Student: The target is shikimate kinase from Spirochaetota: MDILFLTGIKHSGKSNVGRSAVELLKGTHEIDFIDSDDLVQMLLPSSIGTLREFYTLFGKAAFMDLEFQAIEKFTRNCSDRLHVLATGGGVCDNGPVVELMKSTGKIIYLAVDETVLFHRIMRGGLPPFLSAENPELSFHTLFVERNARYRQVADFMVSLSDCRSIQENAEILAKTLAELIGSEEQCREIRSEQH

The starting nanobody, numbered sequentially, is: QVQLQQSGGGLVQAGGSLRLSCAASGRTSSIDGMGWFRQAPGKEREFVGGIRLISGRTTYADSVRGRFTISRDDAKATVYLQMNSLKPEDTAVYYCATVVRRGGSGASGIYFIWGQGTQVTVSS

A model of the two together, with the target as the first chain:
């Protein structure tokens, strides 16, 4: 069974909207929601603490290798149930993970307007990945690069809006996920009948 | 193929100081950071502090900030933990650790490499 990977920039709704969409589908499908950060955390010795502490101590390259290891292990060992896996906000930079996602499932880009994302990110104060001198320009550069990369690798795009509630966005996402599930089931039935 | 050899440690009175050493050997160009961890009897191993080896930037757990200092000697491929103003609650086995990134065909991932451990005992 293919895995449905939710991708997008930090604060795009991969976890909250994604989890709510999966809850809507549980009435009609045997489906699970998985957060890749939880998979990555499970590979850390308890003594390392958090993923943020790991990243600070060992860097981005080590984090991306750990991320690949966690997701690859999941794809080898996952059950026959349908899985929706929310990925990290920088996963598009992880070439090996992008190739793994392409070979094991479908990539869904959750697209949110740039200004909405900027405001969500800034709610907790200036994050360390933005320049203090011009945080809006710094974020614009990040957004342009990430949006282009996600559009390039994704199989599907779902636009989410700040004008809608989390539940309304989850209904939109659930509809897209249901259509993808139905399309895969139809393709399997055709192949089974042809042999 | 990175190995970590620890030295230092021992028994000291409260308020005293010790310096621990962690010497790396083998393919040390493959490591980017070094962490110090400790495990008190009956407790989980916990983070103490660490250093990024290229930049020299250090990070410390709140419980040791201002008392412990991490430094390096690049010529000896050695990282040090200077422990000052020691308290009885600092009593633990101390470990240094790093990650080695697994390169090559078909197998991405990381390995944790641990030193052998050094006992530190602080008497009241």
């Amino acid at each position: 069974m293919d895995i449905l990977f939710l991708t997008g920039i930090k604060h795009s709704g991969k976890s909250n909207v994604g989890r709510s969409a999966v809850e809507l589908l549980k009435g009609t499908h045997e489906i699970d929601f998985i957060d890749s950060d939880d998979l990555v955390q499970m590979l850390l010795p308890s003594s390392i603490g958090t993923l943020r502490e790991f990243y600070t101590l060992f860097g981005k390259a080590a984090f991306m290798d750990l991320e690949f290891q966690a997701i690859e292990k999941f794809t080898r060992n996952c059950s026959d149930r349908l899985h929706v896996l929310a990925t990290g906000g920088g996963v598009c930079d992880n070439g090996p993970v992008v190739e793994l996602m392409k070979s094991t499932g479908k990539i869904i880009y959750l697209a949110v307007d740039e200004t909405v994302l900027f405001h969500r990110i800034m709610r907790g104060g200036l994050p360390p990945f933005l320049s203090a001198e011009n945080p809006e320009l710094s974020f614009h550069t990040l957004f342009v690069e990430r949006n282009a990369r996600y559009r390039q690798v994704a199989d599907f795009m779902v636009s989410l809006s700040d004008c809608r509630s989390i539940q309304e966005n989850a209904e939109i996402l659930a509809k897209t996920l249901a259509e993808l599930i139905g399309s895969e089931e139809q393709c399997r039935e055709i192949r089974s009948e042809q042999h | 193929q990175v190995q970590l050899q620890q030295s230092g440690g021992g028994l000291v009175q409260a308020g005293g100081s010790l310096r621990l050493s962690c010497a790396a050997s083998g393919r040390t160009s493959s490591i980017d950071g070094m962490g110090w961890f400790r495990q008190a009897p009956g407790k989980e191993r916990e983070f103490v502090g660490g250093i990024r080896l290229i930049s020299g930037r250090t990070t410390y757990a709140d419980s040791v900030r201002g008392r412990f200092t991490i430094s390096r000697d690049d010529a000896k491929a050695t990282v040090y933990l200077q422990m000052n103003s020691l308290k009885p609650e600092d009593t633990a086995v101390y470990y240094c650790a790093t990650v080695v990134r697994r390169g090559g065909s078909g197998a991405s991932g990381i390995y944790f490499i641990w030193g052998q451990g050094t006992q530190v005992t602080v008497s009241s």

Tutor: Every structure and every change in binding we discuss comes from a computational model, not from measurement.

Student: If you tried Gly35→Asp + Thr98→Arg + Arg101→Leu in the binder, what outcome would you anticipate?

Tutor: A large predicted decline. Arg101, in CDR3, lies against the target's Ala61 and Ala62 and forms a salt bridge with Asp65, which leucine cannot do. Gly35 and Thr98 only graze the target's Leu57 and Phe58, respectively, and charged replacements may fit poorly there. The variant has no reliable pose, so the cause stays uncertain.

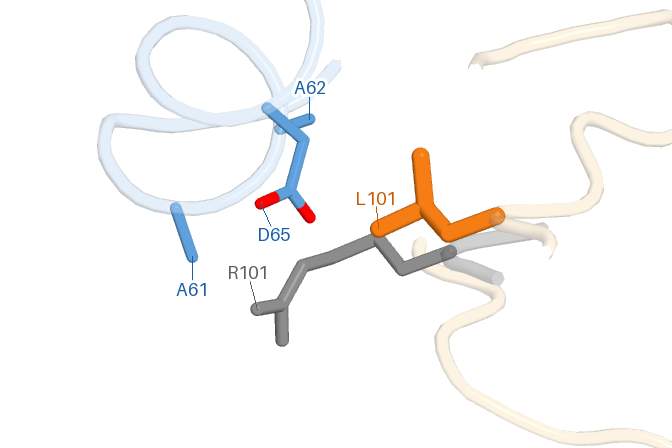
Arg101→Leu beside the target's Ala61, Ala62 and Asp65, with the old side chain gray, the new one orange and target residues blue. Here and below, any dashes link polar atoms that lie close in one sampled model; a bond that most other predictions lack is treated as absent in the text.

Student: Relative to the starting design, is Gly35→Gln + Arg101→Leu a tighter or a looser binder?

Tutor: Much looser, by prediction, and again the model cannot place it. Losing the salt bridge to the target's Asp65 is one suspect, but both variants also put a side chain on Gly35 in CDR1. The starting design remains the incumbent.

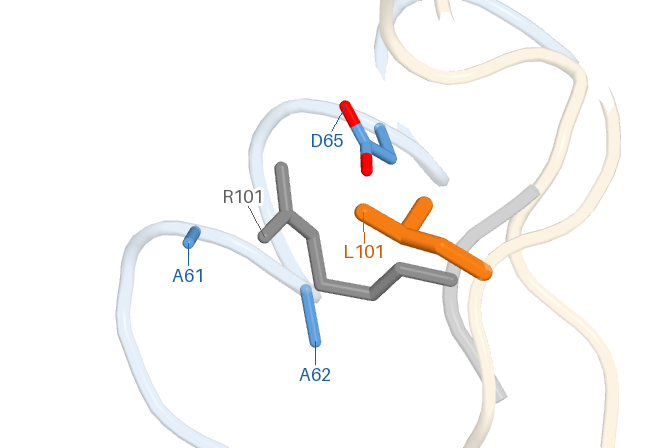
Arg101→Leu laid onto the earlier design's pose, near the target's Ala61, Ala62 and Asp65.

Student: Would you estimate that Thr59→Ile improves, impairs or maintains binding?

Tutor: It likely improves it. In CDR2, threonine only brushes the target's Thr56, whereas isoleucine rests against Glu53, Thr56 and Leu57. The binder's Arg57 also gains contact with Thr56. A larger, nonpolar side chain probably covers this stretch of helix better. This variant becomes the incumbent.

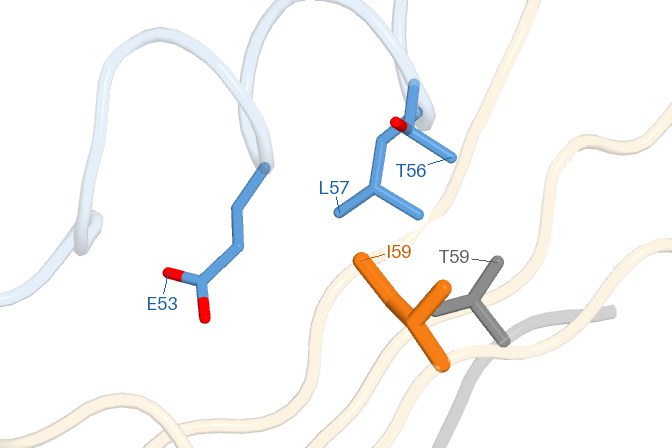
Thr59→Ile with the target's Glu53, Thr56 and Leu57.

Student: Is Ser108→Tyr + Phe112→Trp an upgrade over the incumbent?

Tutor: Yes, a predicted upgrade, and both CDR3 substitutions carry forward. Ser108 touches the target's Asp65 and Phe68, while tyrosine lies against Phe68 and Pro96. Tryptophan keeps Phe112's contacts with the target's Pro45 and Ile48 and adds Phe54 and Phe58. Broad rings suit such nonpolar surfaces, though this variant cannot apportion the credit.

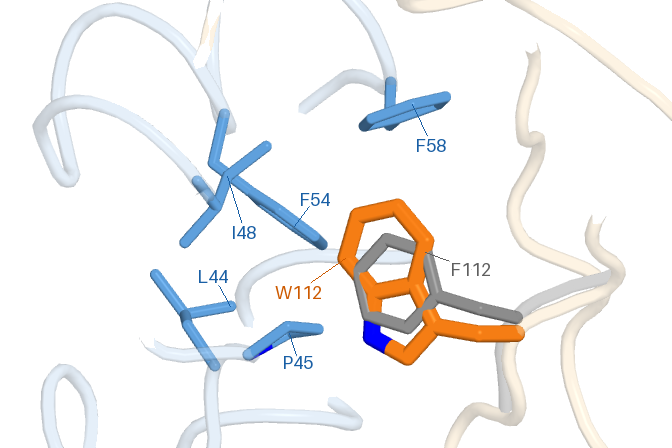
Phe112→Trp among the target's Leu44, Pro45, Ile48, Phe54 and Phe58.

Student: Would Asp32→Ser + Ala97→Ser strengthen the binder's grip?

Tutor: No, predicted binding stays roughly where it was. Asp32 in CDR1 skims the target's Leu57 and Phe58, and serine there makes a hydrogen bond to the Phe58 backbone. Position 97 in CDR3 goes from faint contact with Phe58 to nothing steady. The new bond may merely replace one to water. Neither substitution is kept.

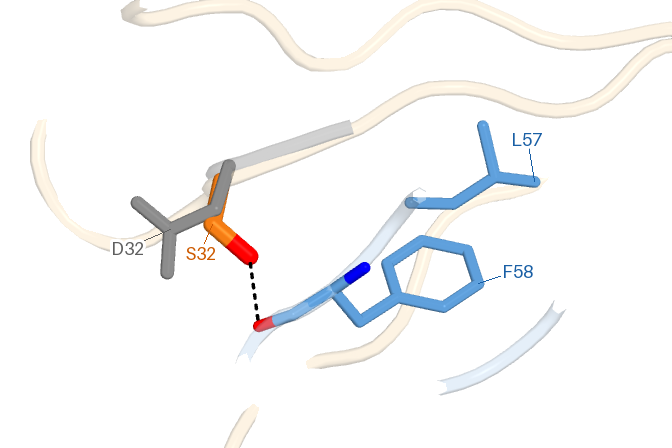
Asp32→Ser near the target's Leu57 and Phe58.

Student: Which direction does binding move with Ile59→Thr + Val99→Leu?

Tutor: Sharply downward in the prediction, with no dependable pose. The reversion removes the isoleucine that covers the target's Glu53, Thr56 and Leu57. Val99 in CDR3 nestles against the target's Phe54 and Phe58, where a longer leucine may not fit, but its own effect is not isolated.

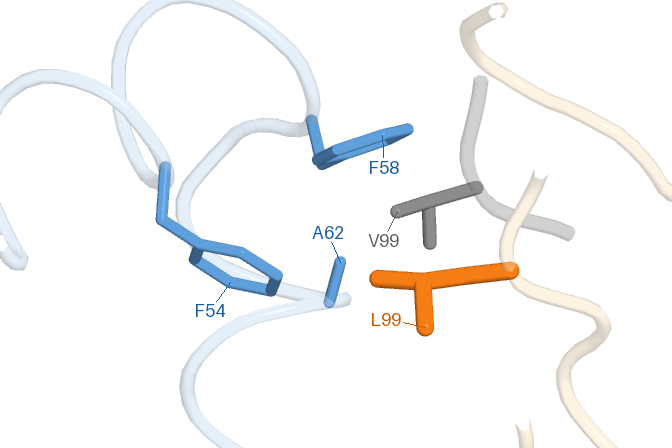
Val99→Leu with the target's Phe54, Phe58 and Ala62.

Student: What would you anticipate from Gly33→Met + Ile110→Asn?

Tutor: A steep predicted decline, leaving the pose unresolved. Ile110 in CDR3 sits against the target's Phe54, Ala62 and Leu66, with a backbone hydrogen bond to Gln69. Asparagine would put a polar amide into that greasy patch. Methionine may also crowd CDR1, where Gly33 lies just at the edge of the target's Leu57 and Phe58.

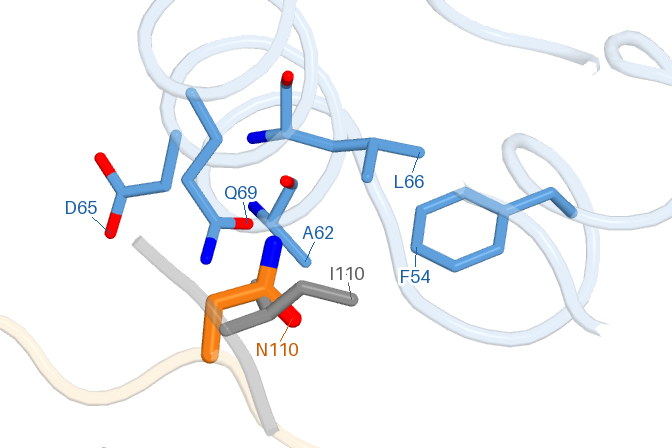
Ile110→Asn laid onto the earlier design's pose, with the target's Phe54, Ala62, Asp65, Leu66 and Gln69.

Student: Is the Arg52→Gln variant tighter or looser than the incumbent?

Tutor: Neither; its predicted affinity is about the same. Arg52 in CDR2 hydrogen-bonds to the backbone of the target's Leu57 and Phe58 and leans on Leu57. Glutamine keeps only the leaning contact, which suggests those bonds add little net strength. The incumbent keeps arginine.

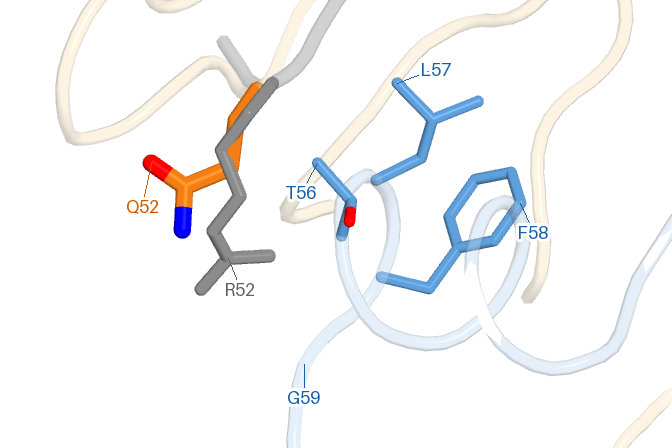
Arg52→Gln beside the target's Thr56, Leu57, Phe58 and Gly59.

Student: Does Tyr108→His improve, impair or maintain binding?

Tutor: It likely maintains it. Histidine meets the target's Phe68 and Pro96 just as tyrosine does, so a flat ring seems sufficient, without tyrosine's hydroxyl. Tyr108 stays.

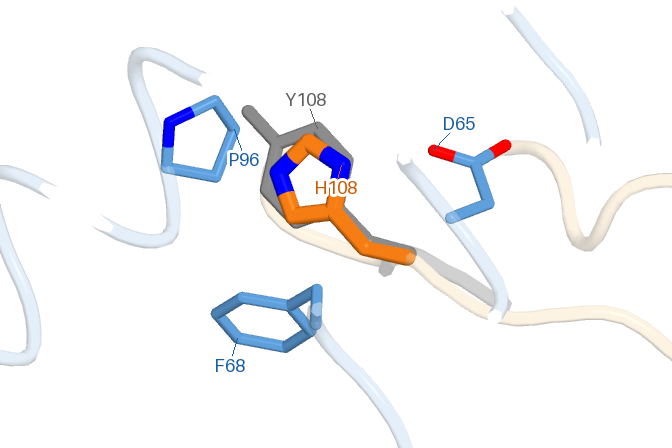
Tyr108→His with the target's Asp65, Phe68 and Pro96.

Student: Would you call Gly109→Arg + Trp112→Tyr an upgrade?

Tutor: No, it is a major predicted downgrade. Gly109 in CDR3 hardly reaches the target's Asp65 and Gln69. Arginine contacts Gln69 and forms a salt bridge with Glu72, but also comes near the target's positively charged Arg76. Tyrosine at 112 keeps the target's Pro45, Ile48 and Phe54 but loses Phe58. Repulsion, the smaller ring or both may outweigh the new salt bridge.

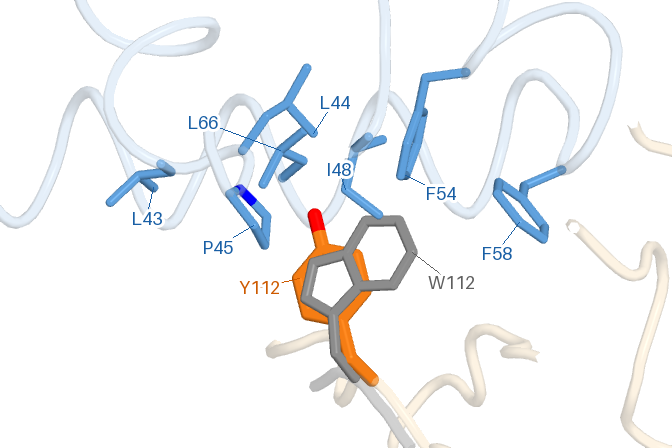
Trp112→Tyr among the target's Leu43, Leu44, Pro45, Ile48, Phe54, Phe58 and Leu66.

Student: Does Met34→Trp + Arg57→Asn + Tyr108→Ser strengthen the grip?

Tutor: No, it greatly weakens the modelled grip, and no trustworthy pose emerges. Serine removes the ring from the target's Phe68 and Pro96, and asparagine shortens the CDR2 side chain that rests on Thr56. Met34 is only marginally in contact with the target's Leu57 and Phe58, so tryptophan might instead disturb CDR1 itself. Any of these could contribute.

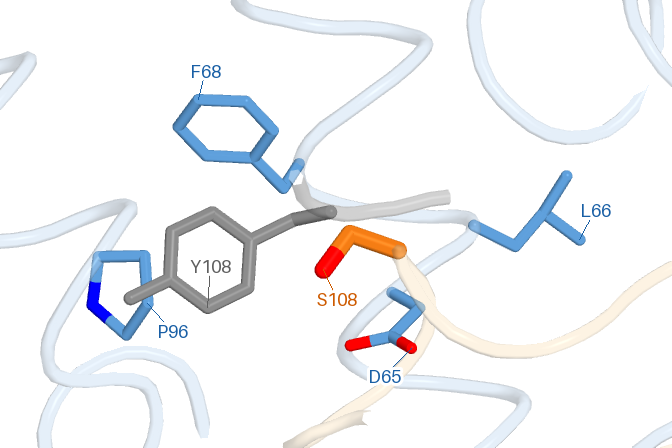
Tyr108→Ser laid onto the earlier design's pose, near the target's Asp65, Leu66, Phe68 and Pro96.

Student: Which way does binding go with Gly33→Met + Tyr108→Asn?

Tutor: Far downward, as computed, and the binder's placement is again uncertain. Asparagine offers no ring to the target's Phe68 and Pro96. Methionine at 33, beside the target's Leu57 and Phe58, recurs from another variant that lost its pose. That makes it suspect, though it never appears alone.

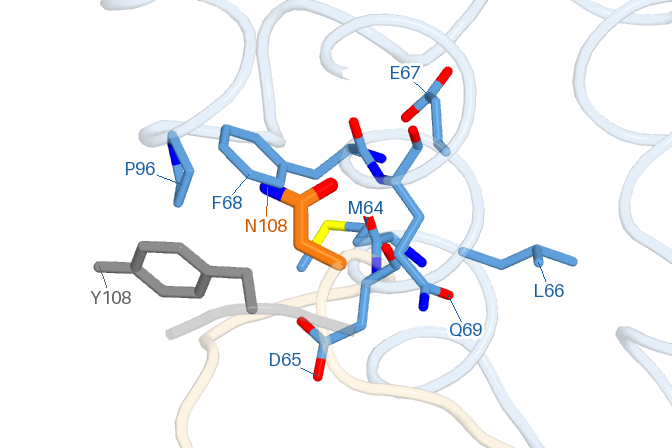
Tyr108→Asn laid onto the earlier design's pose, with the target's Met64 through Gln69 and Pro96.

Student: What outcome would you expect from Gly33→Ser + Ile59→Thr?

Tutor: A large predicted decline. Ser33 gains a hydrogen bond to the target's Leu57 backbone and contact with Phe58, but Thr59 holds only Thr56, giving up Glu53 and Leu57. Elsewhere, the binder's Phe47 leaves Glu53, its Arg57 leaves Thr56, and its Arg52 loses the bond to Phe58. This fits the earlier advantage of isoleucine, although serine may share the blame.

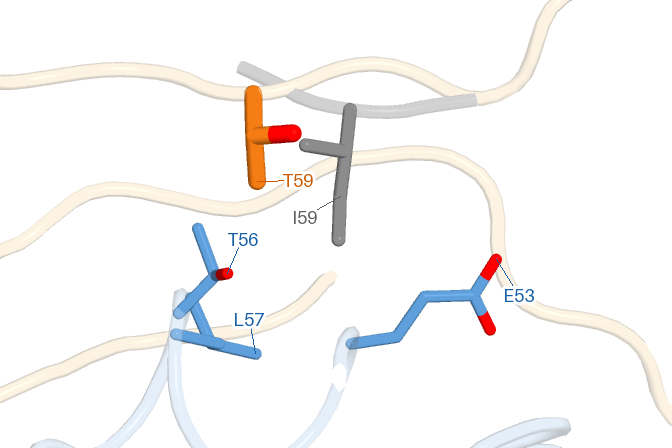
Ile59→Thr with the target's Glu53, Thr56 and Leu57.

Student: Is Met34→Ile + Ala97→Ser + Thr98→Ser tighter or looser than the incumbent?

Tutor: Tighter, by prediction, so it becomes the incumbent. The substituted residues' contacts don't explain why: position 34 still skirts the target's Leu57 and Phe58, 98 still skirts Phe58, and 97 loses its faint touch there. In the framework, however, Phe37 trades the target's Ile48 for Pro45 and Ser46, and the binder's Arg45 gains a backbone hydrogen bond to Ser46. Meanwhile, the binder's Arg52 loses its bond to Phe58. The substitutions may together shift how the nanobody sits.

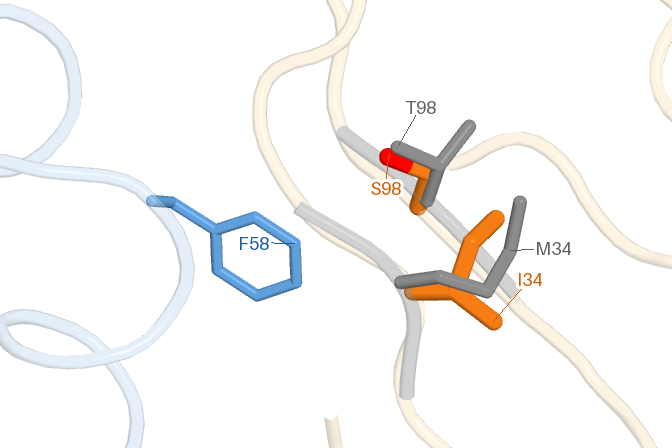
Met34→Ile + Thr98→Ser near the target's Phe58.

Student: What is your estimate for Gly50→Arg: improved, impaired or maintained binding?

Tutor: Likely impaired, and severely, with no credible pose. Gly50 in CDR2 makes only glancing contact with the target's Leu57. Since this substitution stands alone, a reasonable inference is that the site lacks room for a long, charged side chain.

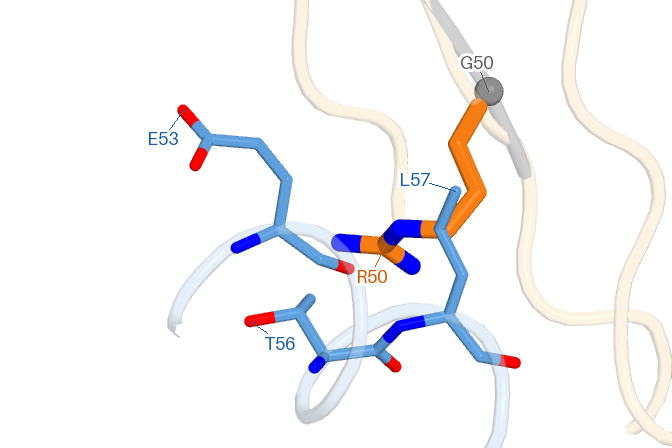
Gly50→Arg laid onto the earlier design's pose, beside the target's Glu53, Thr56 and Leu57.

Student: Is Tyr108→Ala an upgrade?

Tutor: No, it is a predicted downgrade. Alanine still touches the target's Phe68 but no longer reaches Pro96, and the binder's framework Glu46 loses contact with the target's Ile48. Together with the histidine result, this suggests that a ring spanning Phe68 and Pro96 is useful.

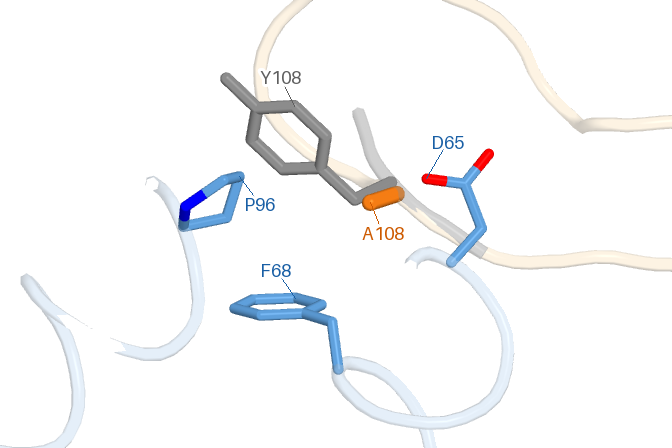
Tyr108→Ala with the target's Asp65, Phe68 and Pro96.

Student: Would Arg52→Gln + Arg101→Glu + Ile110→Leu strengthen the grip?

Tutor: No, the predicted grip is far weaker, without a settled pose. Glutamate would face the target's Asp65 with a like charge, replacing the salt bridge. Leucine changes the shape presented to the target's Ala62 and Leu66. Arg52 bonds to the target's Leu57 backbone, but glutamine alone was tolerated earlier, so positions 101 and 110 are the stronger suspects.

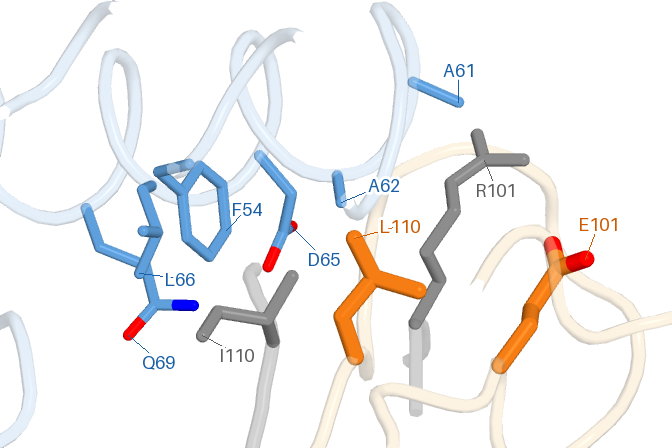
Ile110→Leu + Arg101→Glu with the target's Phe54, Ala61, Ala62, Asp65, Leu66 and Gln69.

Student: Which design comes out best overall?

Tutor: The one carrying Met34→Ile + Thr59→Ile + Ala97→Ser + Thr98→Ser + Ser108→Tyr + Phe112→Trp. It is predicted to bind far better than the start, with a confidently modelled interface: QVQLQQSGGGLVQAGGSLRLSCAASGRTSSIDGIGWFRQAPGKEREFVGGIRLISGRTIYADSVRGRFTISRDDAKATVYLQMNSLKPEDTAVYYCSSVVRRGGSGAYGIYWIWGQGTQVTVSS

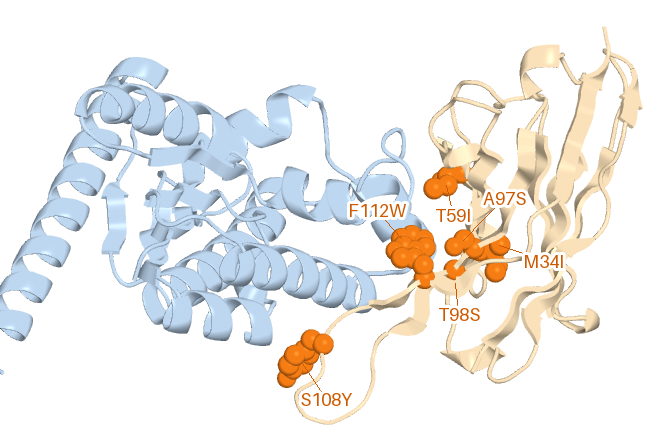
The whole final complex, with the target pale blue, the binder pale orange and side chains that differ from the start as orange spheres.

Student: So what does this target want from a binder?

Tutor: The predictions favor nonpolar coverage of its helices. The clearest preferences are isoleucine at binder position 59, against the target's Glu53, Thr56 and Leu57, and a ring at 108, tyrosine or histidine, across Phe68 and Pro96.

The best design also sets Trp112 against the target's Leu44, Pro45, Phe54 and Phe58, Val99 against those same phenylalanines, and Ile110 against Ala62 and Leu66, while Arg101 pairs with Asp65. These look worth keeping, though they change only in combinations. The binder's framework, including Phe37 and residues 44 to 47, holds the target's loop from Pro45 to Ile48.

The predictions disfavor arginine at binder position 50, threonine at 59 and alanine at 108. Less directly, they caution against enlarging Gly33 or Gly35, making 110 polar, losing the positive charge at 101, or placing one near the target's Arg76. An extra hydrogen bond or salt bridge does not by itself promise a predicted gain, and close nonpolar fit appears the better guide.